# Swaps in a minibinder against a MarR family regulator

The target was a MarR family transcriptional regulator from Eubacteriales.

Target sequence: MEQRERPKTMPGGMEENLTVVMMRVRRSVRTALREAVGDAGLTQNEIEVLLFLQRGTFDTARDISRVRGMPRSLVSKAVDQLVKRGFVEACQDKQDRRVVRLRLLPPAQAIVEKLVETRKEFFAQLCRDITREEAAAFYSMVEKMTKNLSEMKNLSERITEEEKEERL

Starting binder sequence: GPLTPEERLQLAIIAIFTAFAVYVLSESEKELGKGLAKVVAEAEKIGREYGDPEYPKLVKEYVYAL

All structures and binding outcomes here were computed rather than measured.

## Mutant 1: V24D and Y62L

In silico, V24D with Y62L sharply lowered affinity, so the starting design remained the current lead. Binder Val24, in helix 1, had rested against target Cys127, Ile130 and Ala135, and binder Tyr62, in helix 3, against target Met22 and Arg26. The mutant could not be placed reliably on the target. Burying a carboxylate among nonpolar groups was a plausible cause, although neither swap was tested alone.

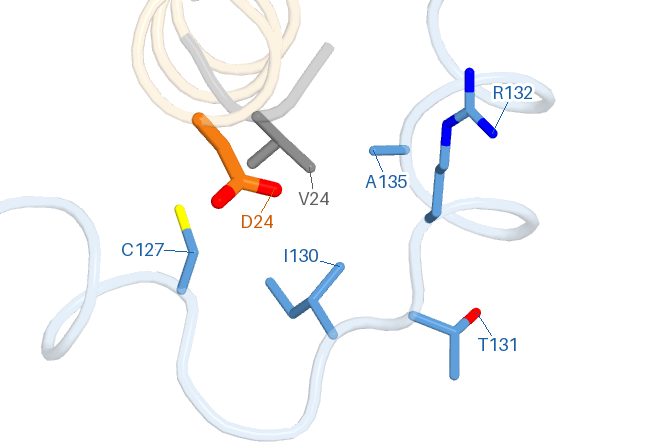
V24D beside target Cys127, Ile130 and Ala135, with the old side chain gray, the new one orange and target residues blue. Dashes in these pictures mark polar contacts in a single prediction; the text goes by what most predictions agree on, which may be fewer bonds.

## Mutant 2: Q10N, L25Q and L36D

Engineered into the current lead, Q10N, L25Q and L36D greatly loosened predicted binding and were dropped. No dependable binding arrangement emerged. Binder Gln10 and Leu36 had only grazed target Glu15 and Arg55, respectively, whereas Leu25, ending binder helix 1, had lain against target Arg132, Ala135 and Ala136. That made the polar swap at position 25 the likeliest suspect.

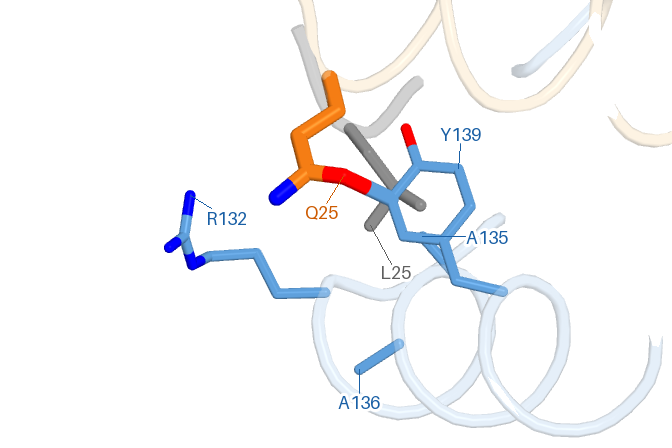
L25Q with target Arg132, Ala135, Ala136 and Tyr139.

## Mutant 3: A65L

Within the binder, A65L greatly increased predicted affinity, and this mutant became the current lead. Ala65, in binder helix 3, had scarcely reached target Phe123. Leucine settled against that ring and against target Arg26 and Val29, probably filling space that a methyl group had left empty. Binder Lys57 also gained contact with target Gly69.

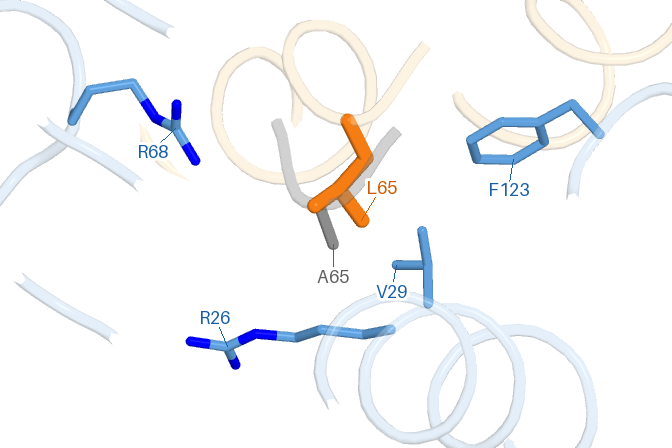
A65L among target Arg26, Val29, Arg68 and Phe123.

## Mutant 4: Y50W and E61R

In silico, Y50W with E61R left affinity about the same, and neither was kept. Position 50, in binder helix 2, made no lasting target contact with either ring. In helix 3, binder Arg61 still leaned on target Arg26 but lacked the salt bridge that glutamate had formed. The tolerated charge reversal suggested that this ion pair contributed little.

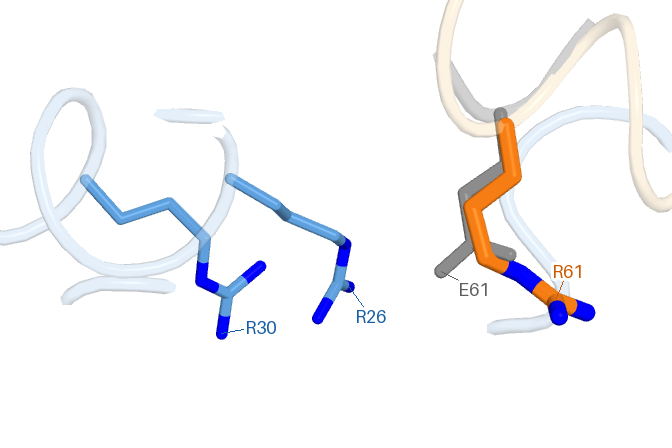
E61R near target Arg26 and Arg30.

## Mutant 5: Y50W

Introduced alone into the current lead, Y50W preserved predicted binding and was not retained. Like tyrosine, tryptophan found no steady partner on the target, so its larger surface apparently went unused. Binder Lys57 lost contact with target Gly69 at no evident cost.

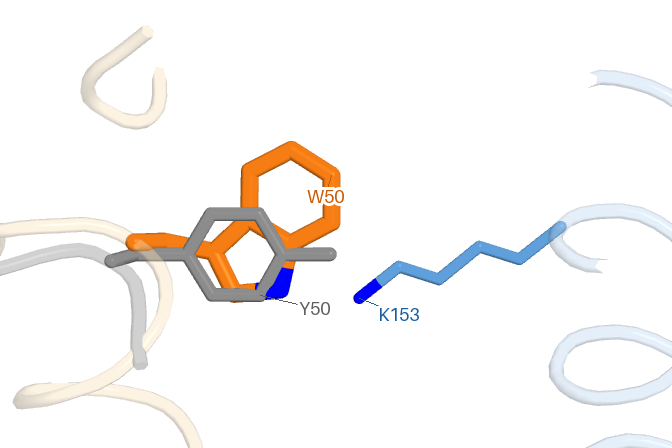
Y50W shown with target Lys153.

## Mutant 6: L66Q

At the binder's C terminus, L66Q decreased predicted affinity and was rejected. Binder Leu66 had touched target Phe123 while its backbone hydrogen-bonded to target Arg55. Glutamine instead met target Leu33 and Leu51, and the binder shifted, rearranging contacts along helix 1. A nonpolar side chain here may have helped hold the binder in register.

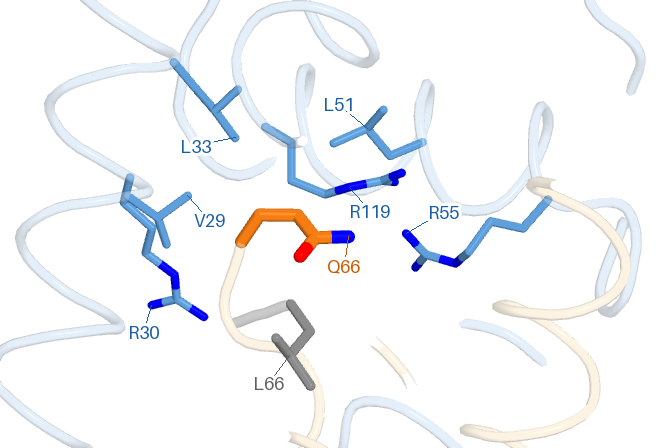
L66Q near target Leu33, Leu51 and Arg55, with the old binder superimposed on the new pose.

## Mutant 7: I13A and I16F

In silico, I13A with I16F raised affinity, and both helix 1 swaps entered the current lead. Binder Ala13 retained isoleucine's contacts with target Leu18, Thr19 and Met22. Binder Phe16 kept target Met22 and added Val25, while binder Phe20 exchanged target Val25 for Phe123 and Leu126. Shrinking one side chain and enlarging its neighbor a turn away may have improved the fit, but their contributions were not separated.

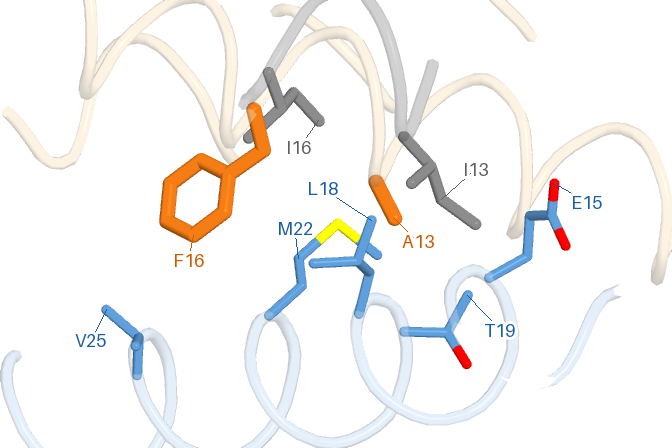
I13A and I16F with target Leu18, Thr19, Met22 and Val25.

## Mutant 8: I14Y and F16R

Built into the current lead, I14Y and F16R severely loosened modelled binding and were discarded. The binder adopted a different pose. Its Ile14 had contacted target Val142, but tyrosine merely brushed target Leu149. Binder Arg16 kept target Met22 but lost Val25. Extra bulk at position 14, charge at 16, or both probably disrupted the hydrophobic fit.

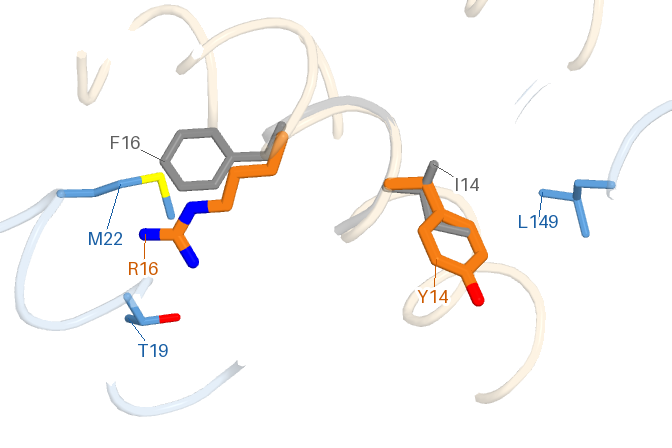
I14Y and F16R with target Thr19, Met22 and Leu149, the old binder overlaid on the new pose.

## Mutant 9: G33D

Within binder helix 2, G33D did not appreciably alter predicted affinity and was left out. Glycine had made no stable target contact, whereas aspartate formed a salt bridge with target Arg55, which binder Tyr64 now also touched. Charged groups give up water to pair, and that cost may have cancelled the gain.

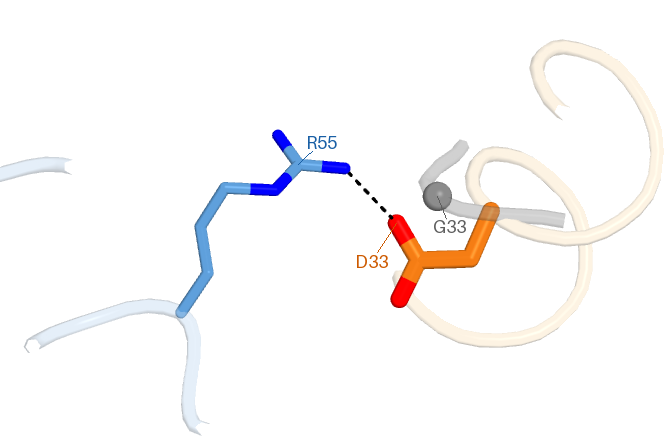
G33D beside target Arg55.

## Mutant 10: L25D, E27Q and E49D

In silico, L25D, E27Q and E49D together lowered affinity, and the current lead stood. Binder Asp25 formed a salt bridge with target Arg132 but gave up leucine's packing against that residue, Ala135 and Ala136. Binder Val22 also lost target Tyr139. Loop position 27 of the binder still skimmed target Arg132, and position 49 lost only a marginal contact with target Lys153, so lost nonpolar packing seemed the best explanation.

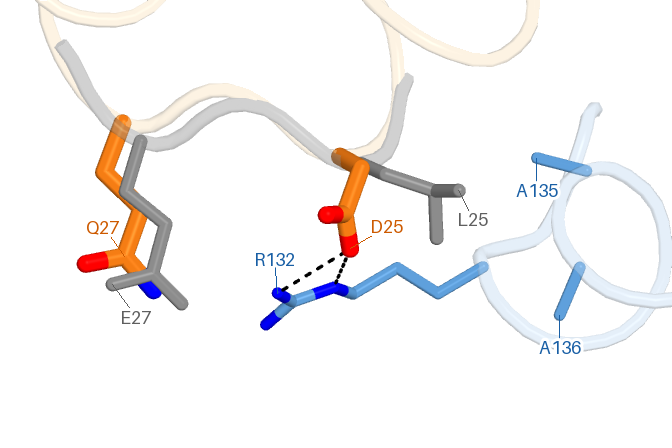
L25D and E27Q with target Arg132, Ala135 and Ala136.

## Mutant 11: Q10N, F20L and A37E

Engineered into the current lead, Q10N, F20L and A37E tightened predicted binding, and all were carried forward. In helix 1, binder Asn10 replaced glutamine's packing against target Glu15 with a hydrogen bond to target Thr19. Binder Leu20 kept target Phe123 and Leu126 but released Cys127. In helix 2, binder position 37 still lacked a steady partner, while binder Glu29 gained a salt bridge with target Lys120. The hydrogen bond or an easier fit for leucine could have helped, but no swap was isolated.

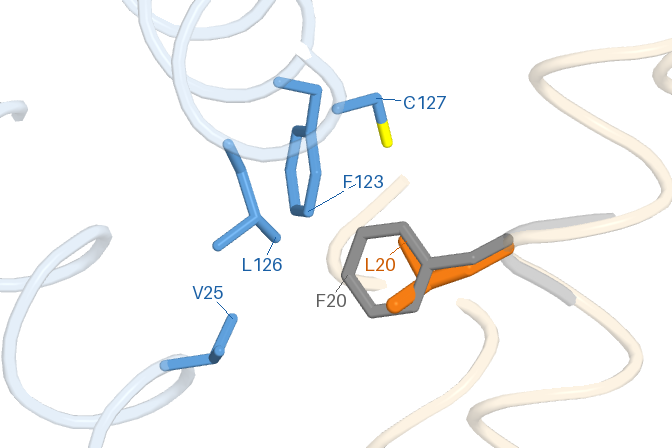
F20L among target Val25, Phe123, Leu126 and Cys127.

## Mutant 12: E27P, Y62F and L66I

Within the binder, E27P, Y62F and L66I left predicted affinity essentially unchanged and were not adopted. Binder Phe62 retained target Met22, Met23 and Arg26, suggesting that the tyrosine hydroxyl was dispensable. Binder Ile66 reproduced leucine's contacts with target Arg55 and Phe123, and proline removed only a glancing touch on target Arg132.

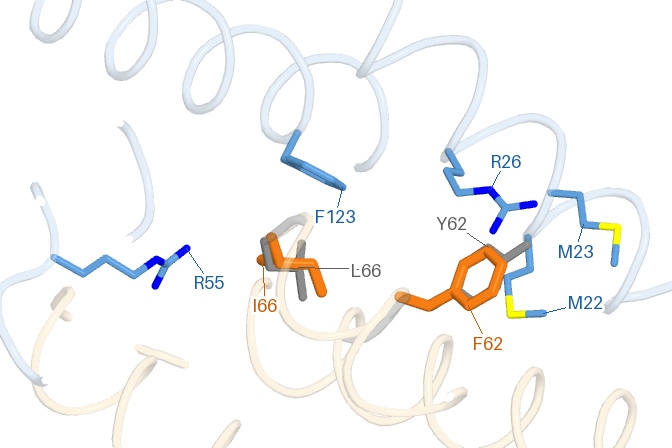
Y62F and L66I with target Met22, Met23, Arg26, Arg55 and Phe123.

## Mutant 13: E27K and E29D

In silico, E27K with E29D made little difference to affinity, leaving the current lead in place. Binder Lys27 brought a positive charge close to target Arg132, and the shorter binder Asp29 lost the salt bridge to target Lys120. Both looked unfavorable, so these contacts did not explain the result, though water may have screened the charges.

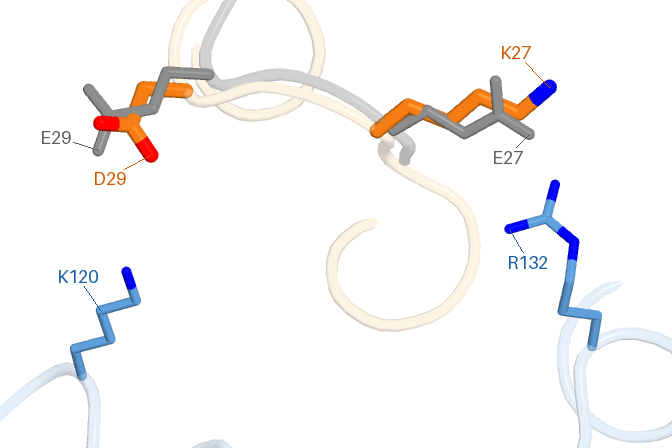
E27K and E29D near target Lys120 and Arg132.

## Mutant 14: L25D and K60Q

Placed in the current lead, L25D and K60Q loosened computed binding and were set aside. Binder Gln60, in helix 3, touched target Val67 as lysine had. Binder Asp25, however, hardly reached target Arg132, losing the backbone hydrogen bond to it and the packing against target Ala135 and Ala136. This again pointed to a preference for a hydrophobic residue at position 25.

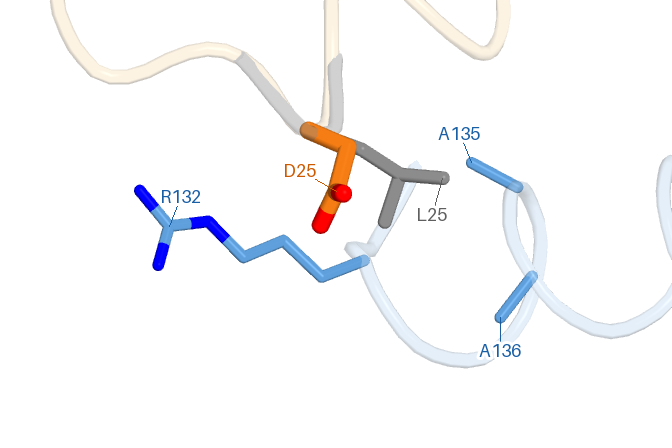
L25D beside target Arg132, Ala135 and Ala136.

## Mutant 15: L66I

Within the binder, L66I alone did not noticeably alter predicted affinity, so leucine stayed. Isoleucine maintained contact with target Phe123, although the backbone hydrogen bond to target Arg55 was absent this time. Taken with L66Q, this suggested that nonpolar character mattered more here than branching or that bond.

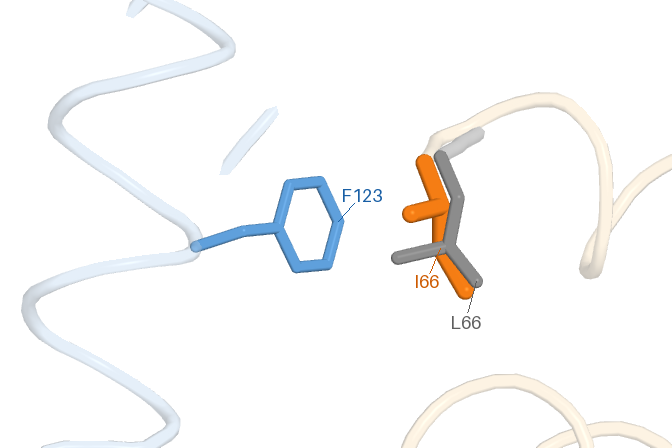
L66I next to target Phe123.

## Mutant 16: L65F

In silico, L65F lowered affinity steeply and was rejected. Binder Leu65 had nestled against target Arg26 and Val29. Phenylalanine kept target Val29 and reached Arg119 and Phe123 but lost Arg26, while neighboring binder Tyr64 lost target Val67. The site seemed to have a preferred size, with alanine too small and a rigid ring too bulky.

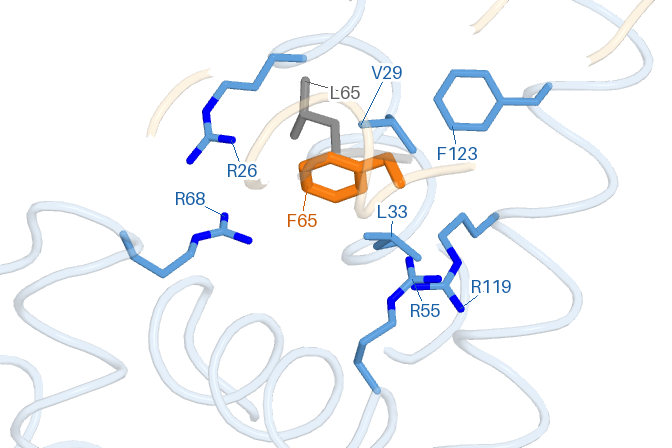
L65F among target Arg26, Val29, Arg119 and Phe123.

## Mutant 17: Y64R and L65E

Engineered into the current lead, Y64R and L65E greatly loosened predicted binding, and neither was kept. Binder Arg64 retained target Val67 and Arg68 and gained a backbone hydrogen bond to target Arg55, but set a like charge beside Arg68. Binder Glu65 traded packing against target Arg26 and Val29 for a salt bridge with Arg26. Repulsion, lost hydrophobic contact, or both probably outweighed the new polar interactions.

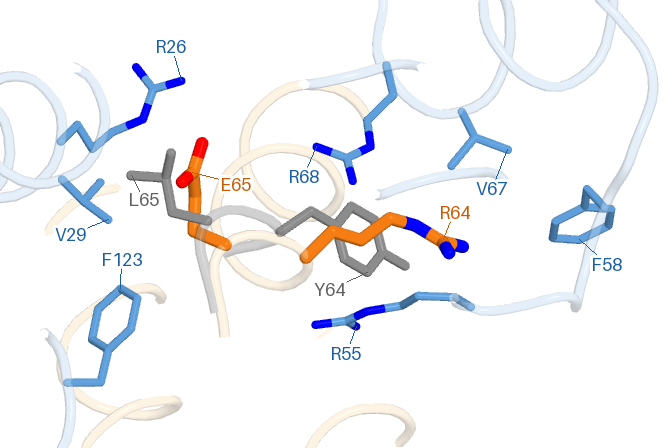
Y64R and L65E with target Arg26, Val29, Arg55, Val67 and Arg68.

## Mutant 18: A13F and K57L

Within the binder, A13F and K57L decreased predicted affinity and were dropped. Binder Phe13 met target Leu18 and Met22 just as alanine had, but binder Asn10 lost its hydrogen bond to target Thr19, and binder Phe17 lost target Met22. The ring may have crowded its neighbors off the surface. Binder Leu57, in helix 3, kept only a faint contact with target Gly69 and could also have contributed.

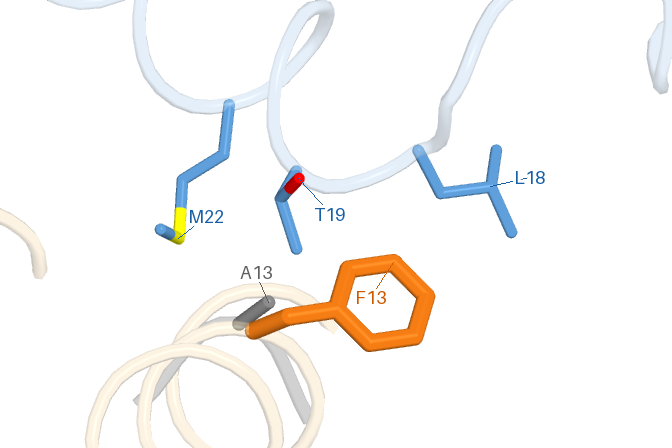
A13F beside target Leu18, Thr19 and Met22.

## The resulting design

Mutant 11 was the best overall, carrying Q10N, I13A, I16F, F20L, A37E and A65L. Its predicted binding was far better than that of the starting design, and its interface was modelled with confidence.

Final binder sequence: GPLTPEERLNLAAIAFFTALAVYVLSESEKELGKGLEKVVAEAEKIGREYGDPEYPKLVKEYVYLL

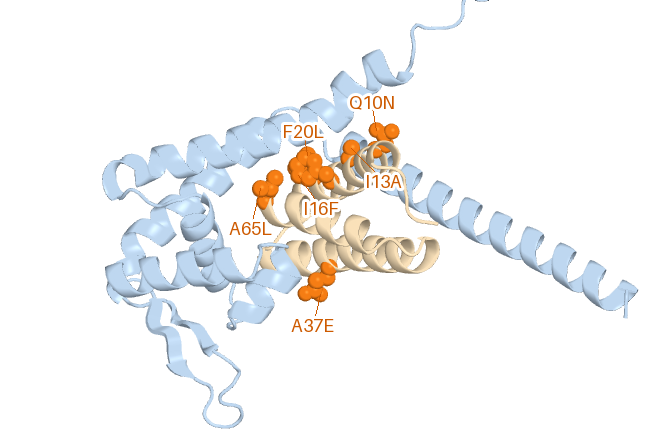
The whole final complex, with the target pale blue, the binder pale orange and side chains that differ from the start as orange spheres.

## What this target wanted from a binder

The predictions favored a largely hydrophobic interface carried by binder helices 1 and 3. In helix 1, binder Phe16 and Phe17 covered the patch around target Met22, binder Ile14 met target Val142, and binder Leu20, Tyr23, Val24 and Leu25 lined the target surface from Phe123 to Ala136. The best combination had a small residue at 13, an aromatic at 16, aliphatic residues at 14, 20, 24 and 25, and a hydrogen-bonding asparagine at 10, although these preferences all came from combined swaps.

In helix 3, the clearest preference was for leucine at binder position 65, against target Arg26 and Val29. Around it, the predictions favored keeping aromatic rings at 62 and 64, with leucine or isoleucine at terminal position 66.

They disfavored alanine or phenylalanine at 65 and glutamine at 66, along with mutants that put large rings at 13 or 14 or charges at 16, 24, 25, 64 or 65. Peripheral salt bridges came and went with little predicted effect, and mutants that gained one in place of hydrophobic packing fared worse.